The target was an IrrE N-terminal-like domain-containing protein.

Target sequence: MQKLMEHAALLGCRVYFLPLHEGMYGYLATGQDVVINSRLPEGFQREVLAHELGHVHYGHDLRTRHDSPRDETRADMYAARLLIEPIEYAIAESLHDGCHPSIAGELRVSRKMLKIWLQWMKGKAA

Starting minibinder sequence: MDIEKFLDEVSPEDAIEVLKEEYEESGNIHSIFLAGVDYLKDNKPELSQKESDVYFLATIKKVLAEYGNDNYHIYWKDEN

Computed backbone of the complex, before any changes:
């Protein structure tokens, strides 16, 4: 969490943790205020924050309330890069013999985020 | 669910006014999200979770729009 909070500050964001409506993971307002649902598990709170920081980083148009799969994909990719350090991945991969569920557990991220990060690494190496 | 029919039947107008008053008193736009949770709990406990989600969103979005605040992203759980 501390690393993500420092990154939020560099982007000019203020981060709040509030007990939001059950169906709401979080929200990003005015491009600078990020609110995370404090009712979520801590690991998922980190993933939600990283996702919203992706929207801030890319300057996505928040006025569109319609589905924007491209913007969501880019935000998820950015989040994965914030959550997973390449050196820590390499260590976890060696320790767990390439077993993705075990690697995700070691890195304390969701399997979804690990999959996204691996896709980004594969595209970068190409 | 027919969202337009539902909102016509339950009309969020009273909730909108309550949340507008909360925002004007607090000066903090984030307070309306908490006030919205409390309003539903206190005044609409009969709504299903899906109905509660729709009601909450319609109310919040209307309040934000009335104060000219349309620059926001709400991250909902992916439920199918």
């Amino acid at each position: 969490m501390q690393k993500l909070m420092e990154h939020a500050a560099l982007l000019g964001c203020r981060v709040y943790f509030l007990p939001l409506h059950e169906g709401m993971y979080g929200y990003l307002a005015t491009g600078q205020d990020v609110v995370i649902n404090s009712r979520l598990p801590e690991g998922f709170q980190r993933e939600v924050l990283a996702h919203e920081l992706g929207h801030v980083h890319y300057g996505h148009d928040l006025r569109t309330r319609h589905d924007s799969p491209r913007d969501e994909t880019r935000a998820d990719m950015y989040a994965a890069r914030l959550l997973i350090e390449p050196i820590e991945y390499a260590i976890a991969e060696s320790l767990h013999d390439g077993c993705h569920p075990s690697i995700a557990g070691e890195l304390r991220v969701s399997r979804k985020m690990l999959k996204i990060w691996l896709q980004w690494m594969k595209g970068k190496a190409a | 669910m027919d969202i337009e029919k539902f909102l016509d039947e339950v009309s969020p107008e009273d909730a909108i006014e309550v949340l507008k008053e909360e925002y004007e008193e607090s000066g903090n736009i984030h307070s309306i999200f908490l006030a919205g949770v409390d309003y539903l709990k206190d005044n609409k406990p009969e709504l299903s979770q899906k109905e509660s989600d729709v009601y909450f969103l319609a109310t919040i979005k209307k309040v934000l729009a009335e104060y000219g605040n349309d620059n926001y992203h709400i991250y909902w759980k992916d439920e199918n």

All structures and binding outcomes described here were predicted by computation, and none was tested by experiment.

The first mutant, with arginine in place of the binder's His30, was predicted to bind far more weakly than its parent, the starting design. From helix 3, the histidine had rested against the target's Tyr16, Tyr27 and Val35 and hydrogen-bonded to its Asp33. The mutant could not be placed reliably on the target. Although arginine can pair with aspartate, its long, flexible side chain probably fitted poorly where a compact ring had sat.

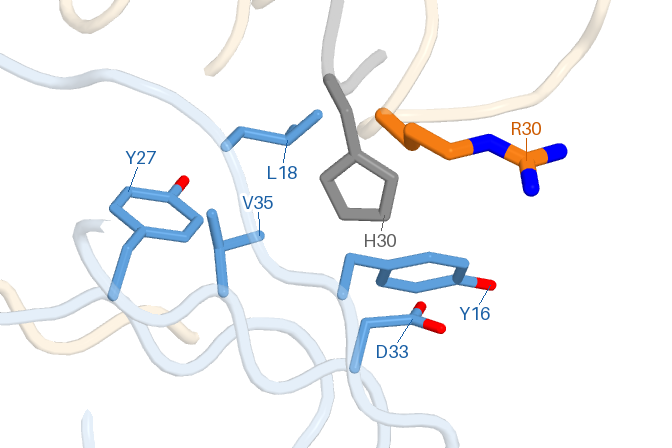
Arginine in place of binder His30, near target Tyr16, Tyr27, Asp33 and Val35, with the old side chain gray, the new one orange and target residues blue. The close-ups each come from a single predicted structure, whose polar contacts are dashed; the description keeps to bonds found in a majority of the models.

Leucine in place of Phe56, together with glutamate in place of Asp70, also lowered predicted affinity sharply. Phe56, in helix 4, had lain against the target's His21 and Met24, while Asp70, in a loop, had met its Arg63. No dependable binding mode emerged, and the loss could not be assigned to either substitution alone.

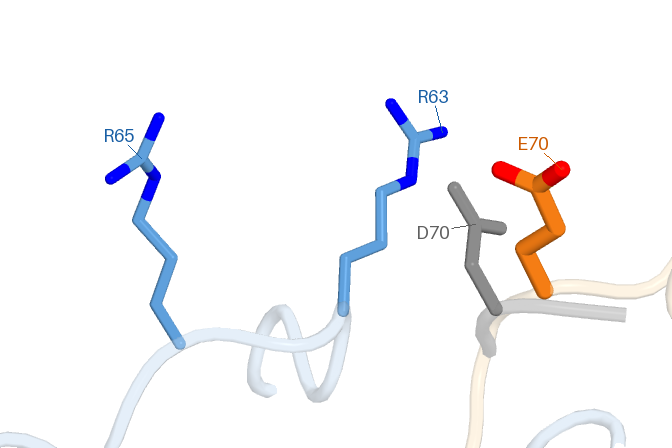
Glutamate in place of binder Asp70, with target Arg63 and Arg65.

A mutant with valine in place of Asp70 outperformed the parent in silico. The contact with the target's Arg63 disappeared, and the valine only grazed its Thr30. Nearby, the binder's Tyr75 gained contact with target Glu52, as the binder's His73 lost its hydrogen bond to that residue. These exchanges did not clearly explain the gain, but an acidic side chain appeared unnecessary here. This mutant became the parent.

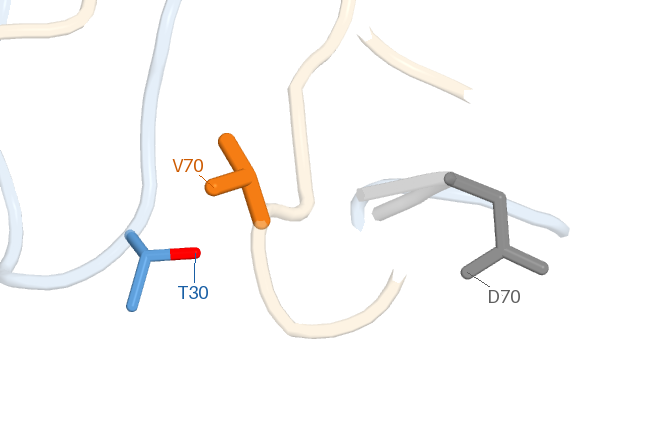
Valine in place of binder Asp70, with target Thr30 and the old binder overlaid on the new pose.

Isoleucine in place of Trp76 was expected to hurt binding. In the binder's strand, the tryptophan had covered the target's His21, Gly23 and Met24, whereas isoleucine merely skimmed Gly23, Met24 and Tyr25. The binder's Leu34 and Val37 also lost contact with target Leu18 and Leu20, respectively, although its His73 gained hydrogen bonds. The broad indole ring presumably spanned this target loop in a way that a smaller, branched side chain could not.

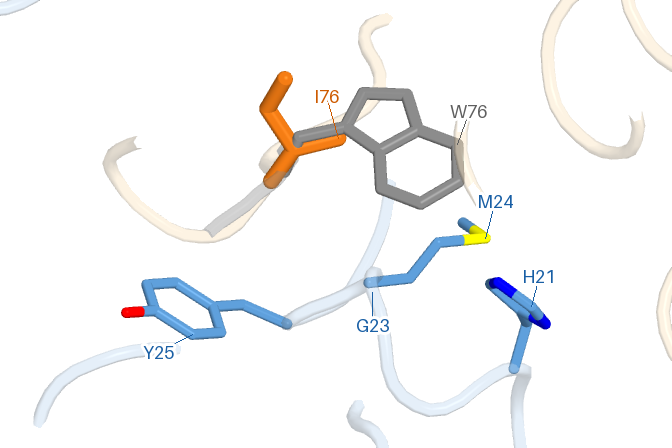
Isoleucine in place of binder Trp76, with target His21, Gly23, Met24 and Tyr25.

With serine in place of Ile74, in the same strand, predicted affinity decreased greatly. Both side chains touched the target's Met24, so the contacts alone did not account for the result. Serine, however, offers little nonpolar surface to a methionine and favors strand conformations less than isoleucine does, and either difference may have mattered.

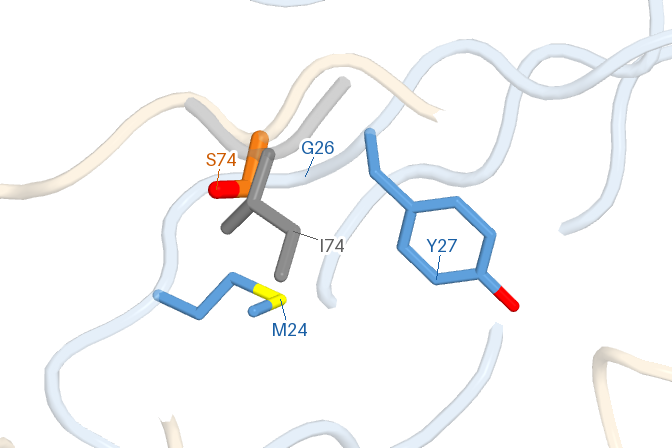
Serine in place of binder Ile74, with target Met24, Gly26 and Tyr27.

Isoleucine in place of Tyr72 was predicted to strengthen binding. The tyrosine, also in the strand, had made only glancing contact with the target's Leu28, Ala29 and Leu62, while isoleucine settled against Tyr27 and Ala29. A compact, branched hydrophobic group seemed to suit this face of the target's strand better than a long aromatic one. The substitution joined Val70 in the new parent.

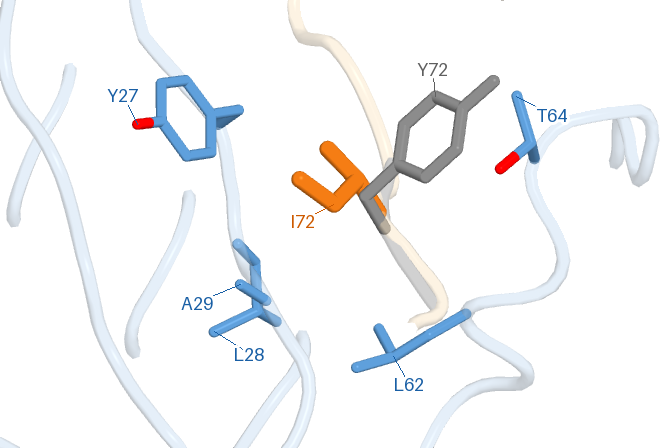
Isoleucine in place of binder Tyr72, with target Tyr27, Leu28, Ala29, Leu62 and Thr64.

The mutant with glutamine in place of Lys77 underperformed by a wide margin in silico. Sitting just beyond the binder's strand, glutamine kept the lysine's backbone hydrogen bond with target Gly23 and its contacts with Gly23 and Tyr25. The unchanged contacts offered no explanation, leaving the loss of positive charge as one possibility.

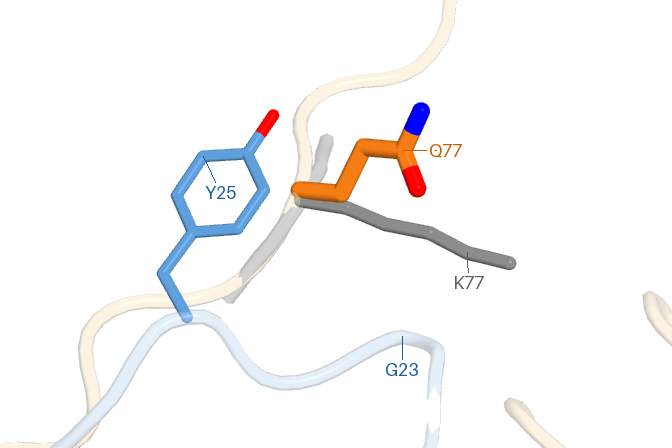
Glutamine in place of binder Lys77, with target Gly23 and Tyr25.

Threonine in place of Val37 was predicted to weaken binding considerably. From helix 3, the valine had nestled against the target's Leu20 and His21. Threonine exchanged these contacts for a hydrogen bond to the His21 backbone, and the binder's His30 lost touch with target Val35. Since the two side chains are almost the same shape, the result suggested that nonpolar contact was worth more here than a hydrogen bond.

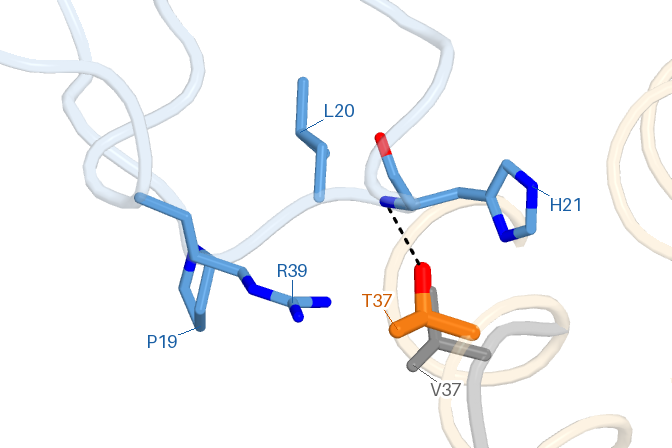
Threonine in place of binder Val37, with target Pro19, Leu20, His21 and Arg39.

Predicted affinity decreased with glutamine in place of Tyr75. The backbone hydrogen bonds joining this strand position to the target's Tyr25 and Gly26 survived, as did contacts with Val48 and His51 in a target helix. Glutamine added a hydrogen bond to target Glu52 but gave up the side-chain contact with Tyr25, and the binder's Asn71 lost a backbone hydrogen bond to target Thr30. The new polar interaction apparently did not compensate for the aromatic ring.

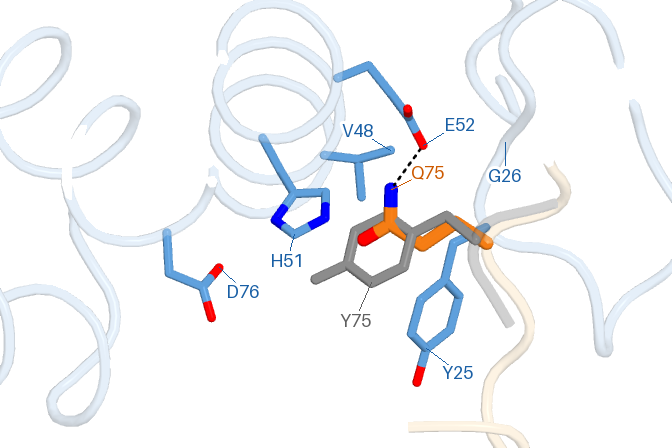
Glutamine in place of binder Tyr75, with target Tyr25, Gly26, Val48, His51, Glu52 and Asp76.

Leucine in place of Gln49, in helix 4, was expected to hurt binding badly. Glutamine had lain against the target's Glu22, which leucine scarcely reached. The binder also lost the contact of His30 with target Val35 and a hydrogen bond from Asn71 to target Thr30. A purely nonpolar side chain was probably a poor neighbor for the glutamate's carboxylate.

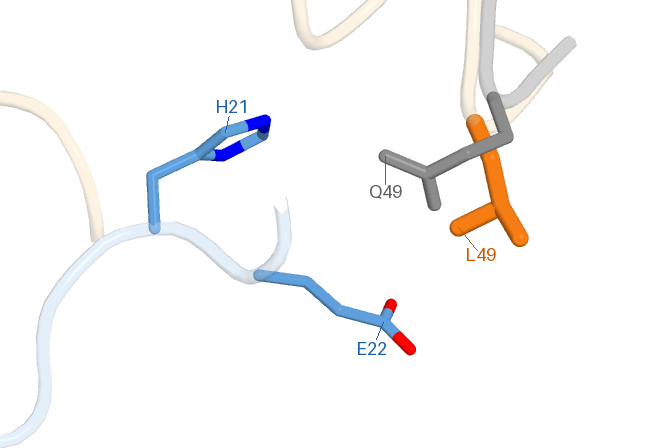
Leucine in place of binder Gln49, with target His21 and Glu22.

With tyrosine in place of Phe33, the binder was predicted to bind much more weakly. The phenylalanine had projected from helix 3 onto the target's Met24 and Tyr27, and the mutant yielded no trustworthy model of the complex. As only a hydroxyl had been added, the site may have lacked either room or a polar partner at the tip of the ring.

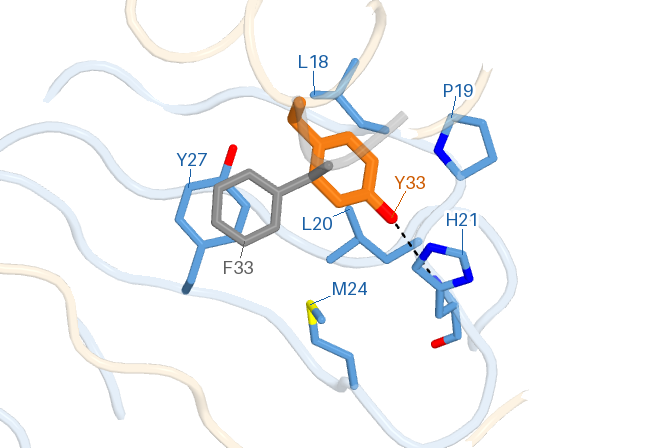
Tyrosine in place of binder Phe33, with target Leu18, Pro19, Leu20, His21, Met24 and Tyr27.

A mutant combining methionine in place of Leu34 with tyrosine in place of Asn69 underperformed in silico. In helix 3, leucine had touched the target's Leu18 and Pro19, of which methionine retained only Pro19. In the loop, Asn69 had brushed target Thr30, whereas tyrosine found no lasting partner. The binder's neighboring Asn71 also lost a hydrogen bond to target Thr30 and its contact with Leu62. Either substitution could have been responsible.

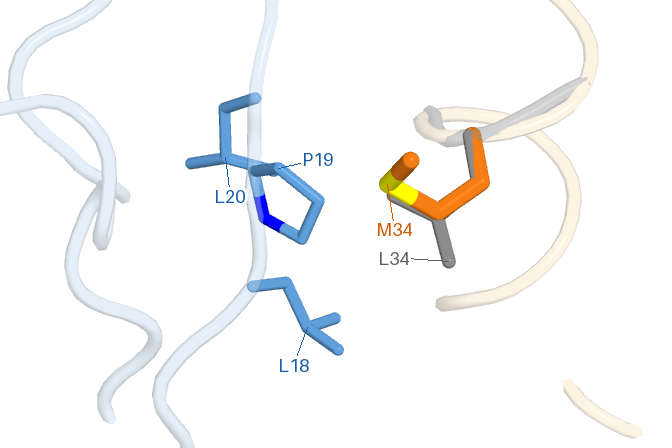
Methionine in place of binder Leu34, with target Leu18, Pro19 and Leu20.

Leucine in place of Phe33 caused a large decrease in predicted affinity. As with tyrosine, the binder had no reliable placement, so the original contacts with target Met24 and Tyr27 could not be followed. Taken together, these mutants suggested that hydrophobicity or aromaticity alone was insufficient, and that the site preferred a flat, wholly nonpolar ring.

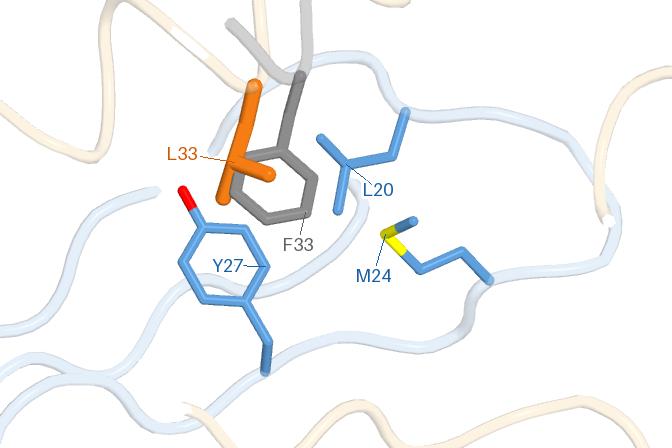
Leucine in place of binder Phe33, with target Leu20, Met24 and Tyr27.

Glutamine in place of Leu34 was predicted to weaken binding. It lost the leucine's contact with target Leu18 and only brushed Pro19. One helical turn away, the binder's His30 disengaged from target Asp33 and Val35, although new contacts formed elsewhere with target Leu62 and Thr64. A polar amide probably matched the Leu18 and Pro19 patch poorly, leaving helix 3 less well seated.

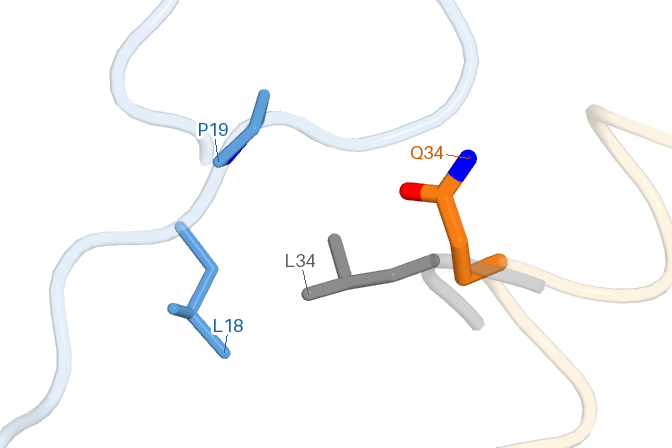
Glutamine in place of binder Leu34, with target Leu18 and Pro19.

Glutamate in place of Lys77 was expected to hurt binding greatly. The backbone hydrogen bond to target Gly23 and the contacts with Gly23 and Tyr25 again persisted, and the binder's His73 gained a backbone hydrogen bond with target Leu62, so the contacts did not explain the loss. Both the neutral and the acidic replacement were consistent with a preference for positive charge, perhaps because the target's Glu22 lay in the same loop as Gly23.

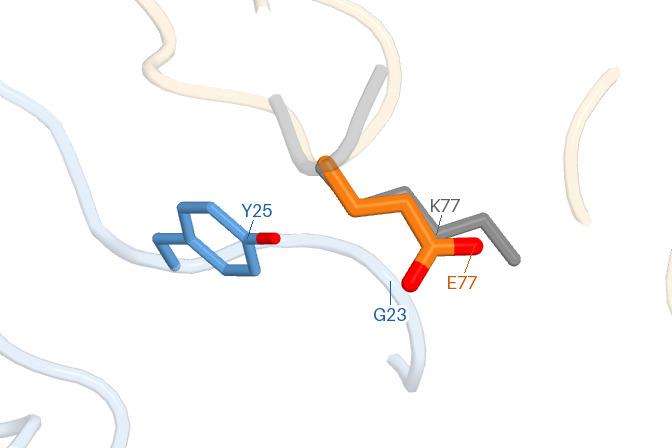
Glutamate in place of binder Lys77, with target Gly23 and Tyr25.

The mutant with methionine in place of Phe56 was predicted to bind far more weakly. The phenyl ring had rested on the target's His21 and Met24, and without it the position of the binder became uncertain. A flexible chain presumably could not reproduce that flat surface, an interpretation also compatible with the earlier double mutant carrying leucine here.

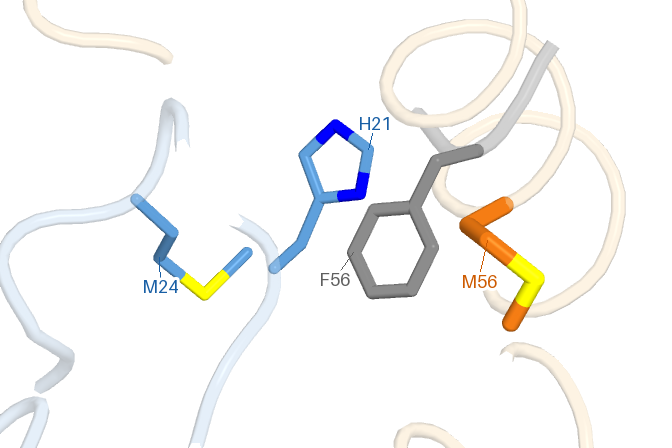
Methionine in place of binder Phe56, with target His21 and Met24 and the mutant overlaid on the parent's pose.

Lysine in place of Gln49, combined with tyrosine in place of Phe56, increased predicted affinity. Lysine kept the contact with the target's Glu22 and added a salt bridge to it, while tyrosine stayed against His21 but no longer reached Met24. Elsewhere, the binder's Asp78 formed a salt bridge with target Lys112 and its Leu64 met target Thr64, while helix 3 lost contact with target Leu18, Leu20 and Val35. Charge pairing and a retained aromatic ring offered a plausible explanation, though neither substitution was tested alone. Both were kept.

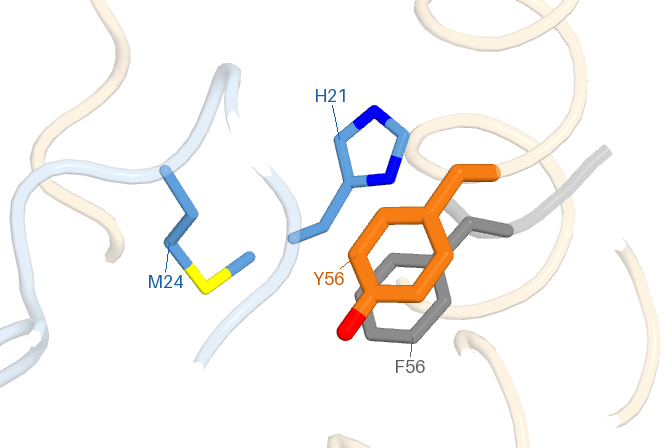
Tyrosine in place of binder Phe56, with target His21 and Met24.

This mutant was the best design overall and was predicted to bind far more tightly than the starting design, with a confidently modelled interface. It carried lysine in place of Gln49, tyrosine in place of Phe56, valine in place of Asp70 and isoleucine in place of Tyr72.

Final sequence: MDIEKFLDEVSPEDAIEVLKEEYEESGNIHSIFLAGVDYLKDNKPELSKKESDVYYLATIKKVLAEYGNVNIHIYWKDEN

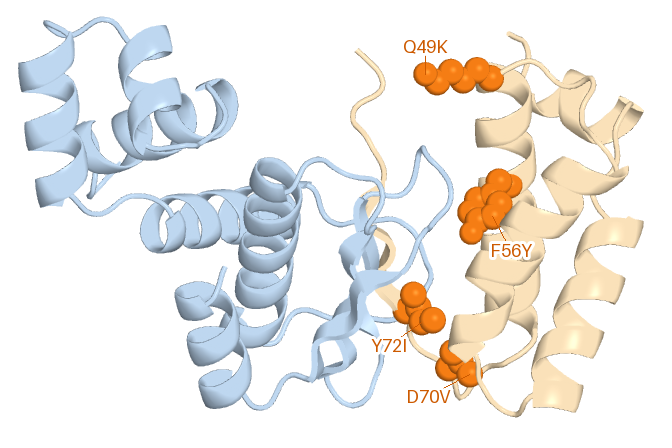
The final complex, with the target pale blue, the binder pale orange and side chains that differ from the start shown as orange spheres.

Overall, the predictions favored a binder strand paired through its backbone with the target's strand from Tyr25 to Leu28, with further backbone hydrogen bonds to target Gly23 and Thr30 on either side. Along this stretch of the binder, they favored branched hydrophobic side chains at 72, facing target Tyr27 and Ala29, and at 74, facing Met24. Large aromatics were preferred at 75, against target Tyr25, Val48 and His51, and at 76, over the His21 to Met24 loop. Lysine was preferred at 77, and valine over aspartate at 70. The binder's His73 kept a hydrogen bond to target Glu72 but was never varied.

On the binder's helices, the predictions favored histidine at 30 beside target Asp33, phenylalanine at 33 against Met24 and Tyr27, and nonpolar leucine at 34 and valine at 37 along the target's Pro19 to His21 loop. They also favored an aromatic ring at 56 against target His21 and a polar side chain at 49 beside target Glu22, with lysine supported only in combination with Tyr56. The changes they disfavored were arginine at 30, a hydroxyl or an aliphatic replacement at 33, polar groups at 34, 37 or 74, leucine at 49, removal of the rings at 56, 75 or 76, and loss of the positive charge at 77.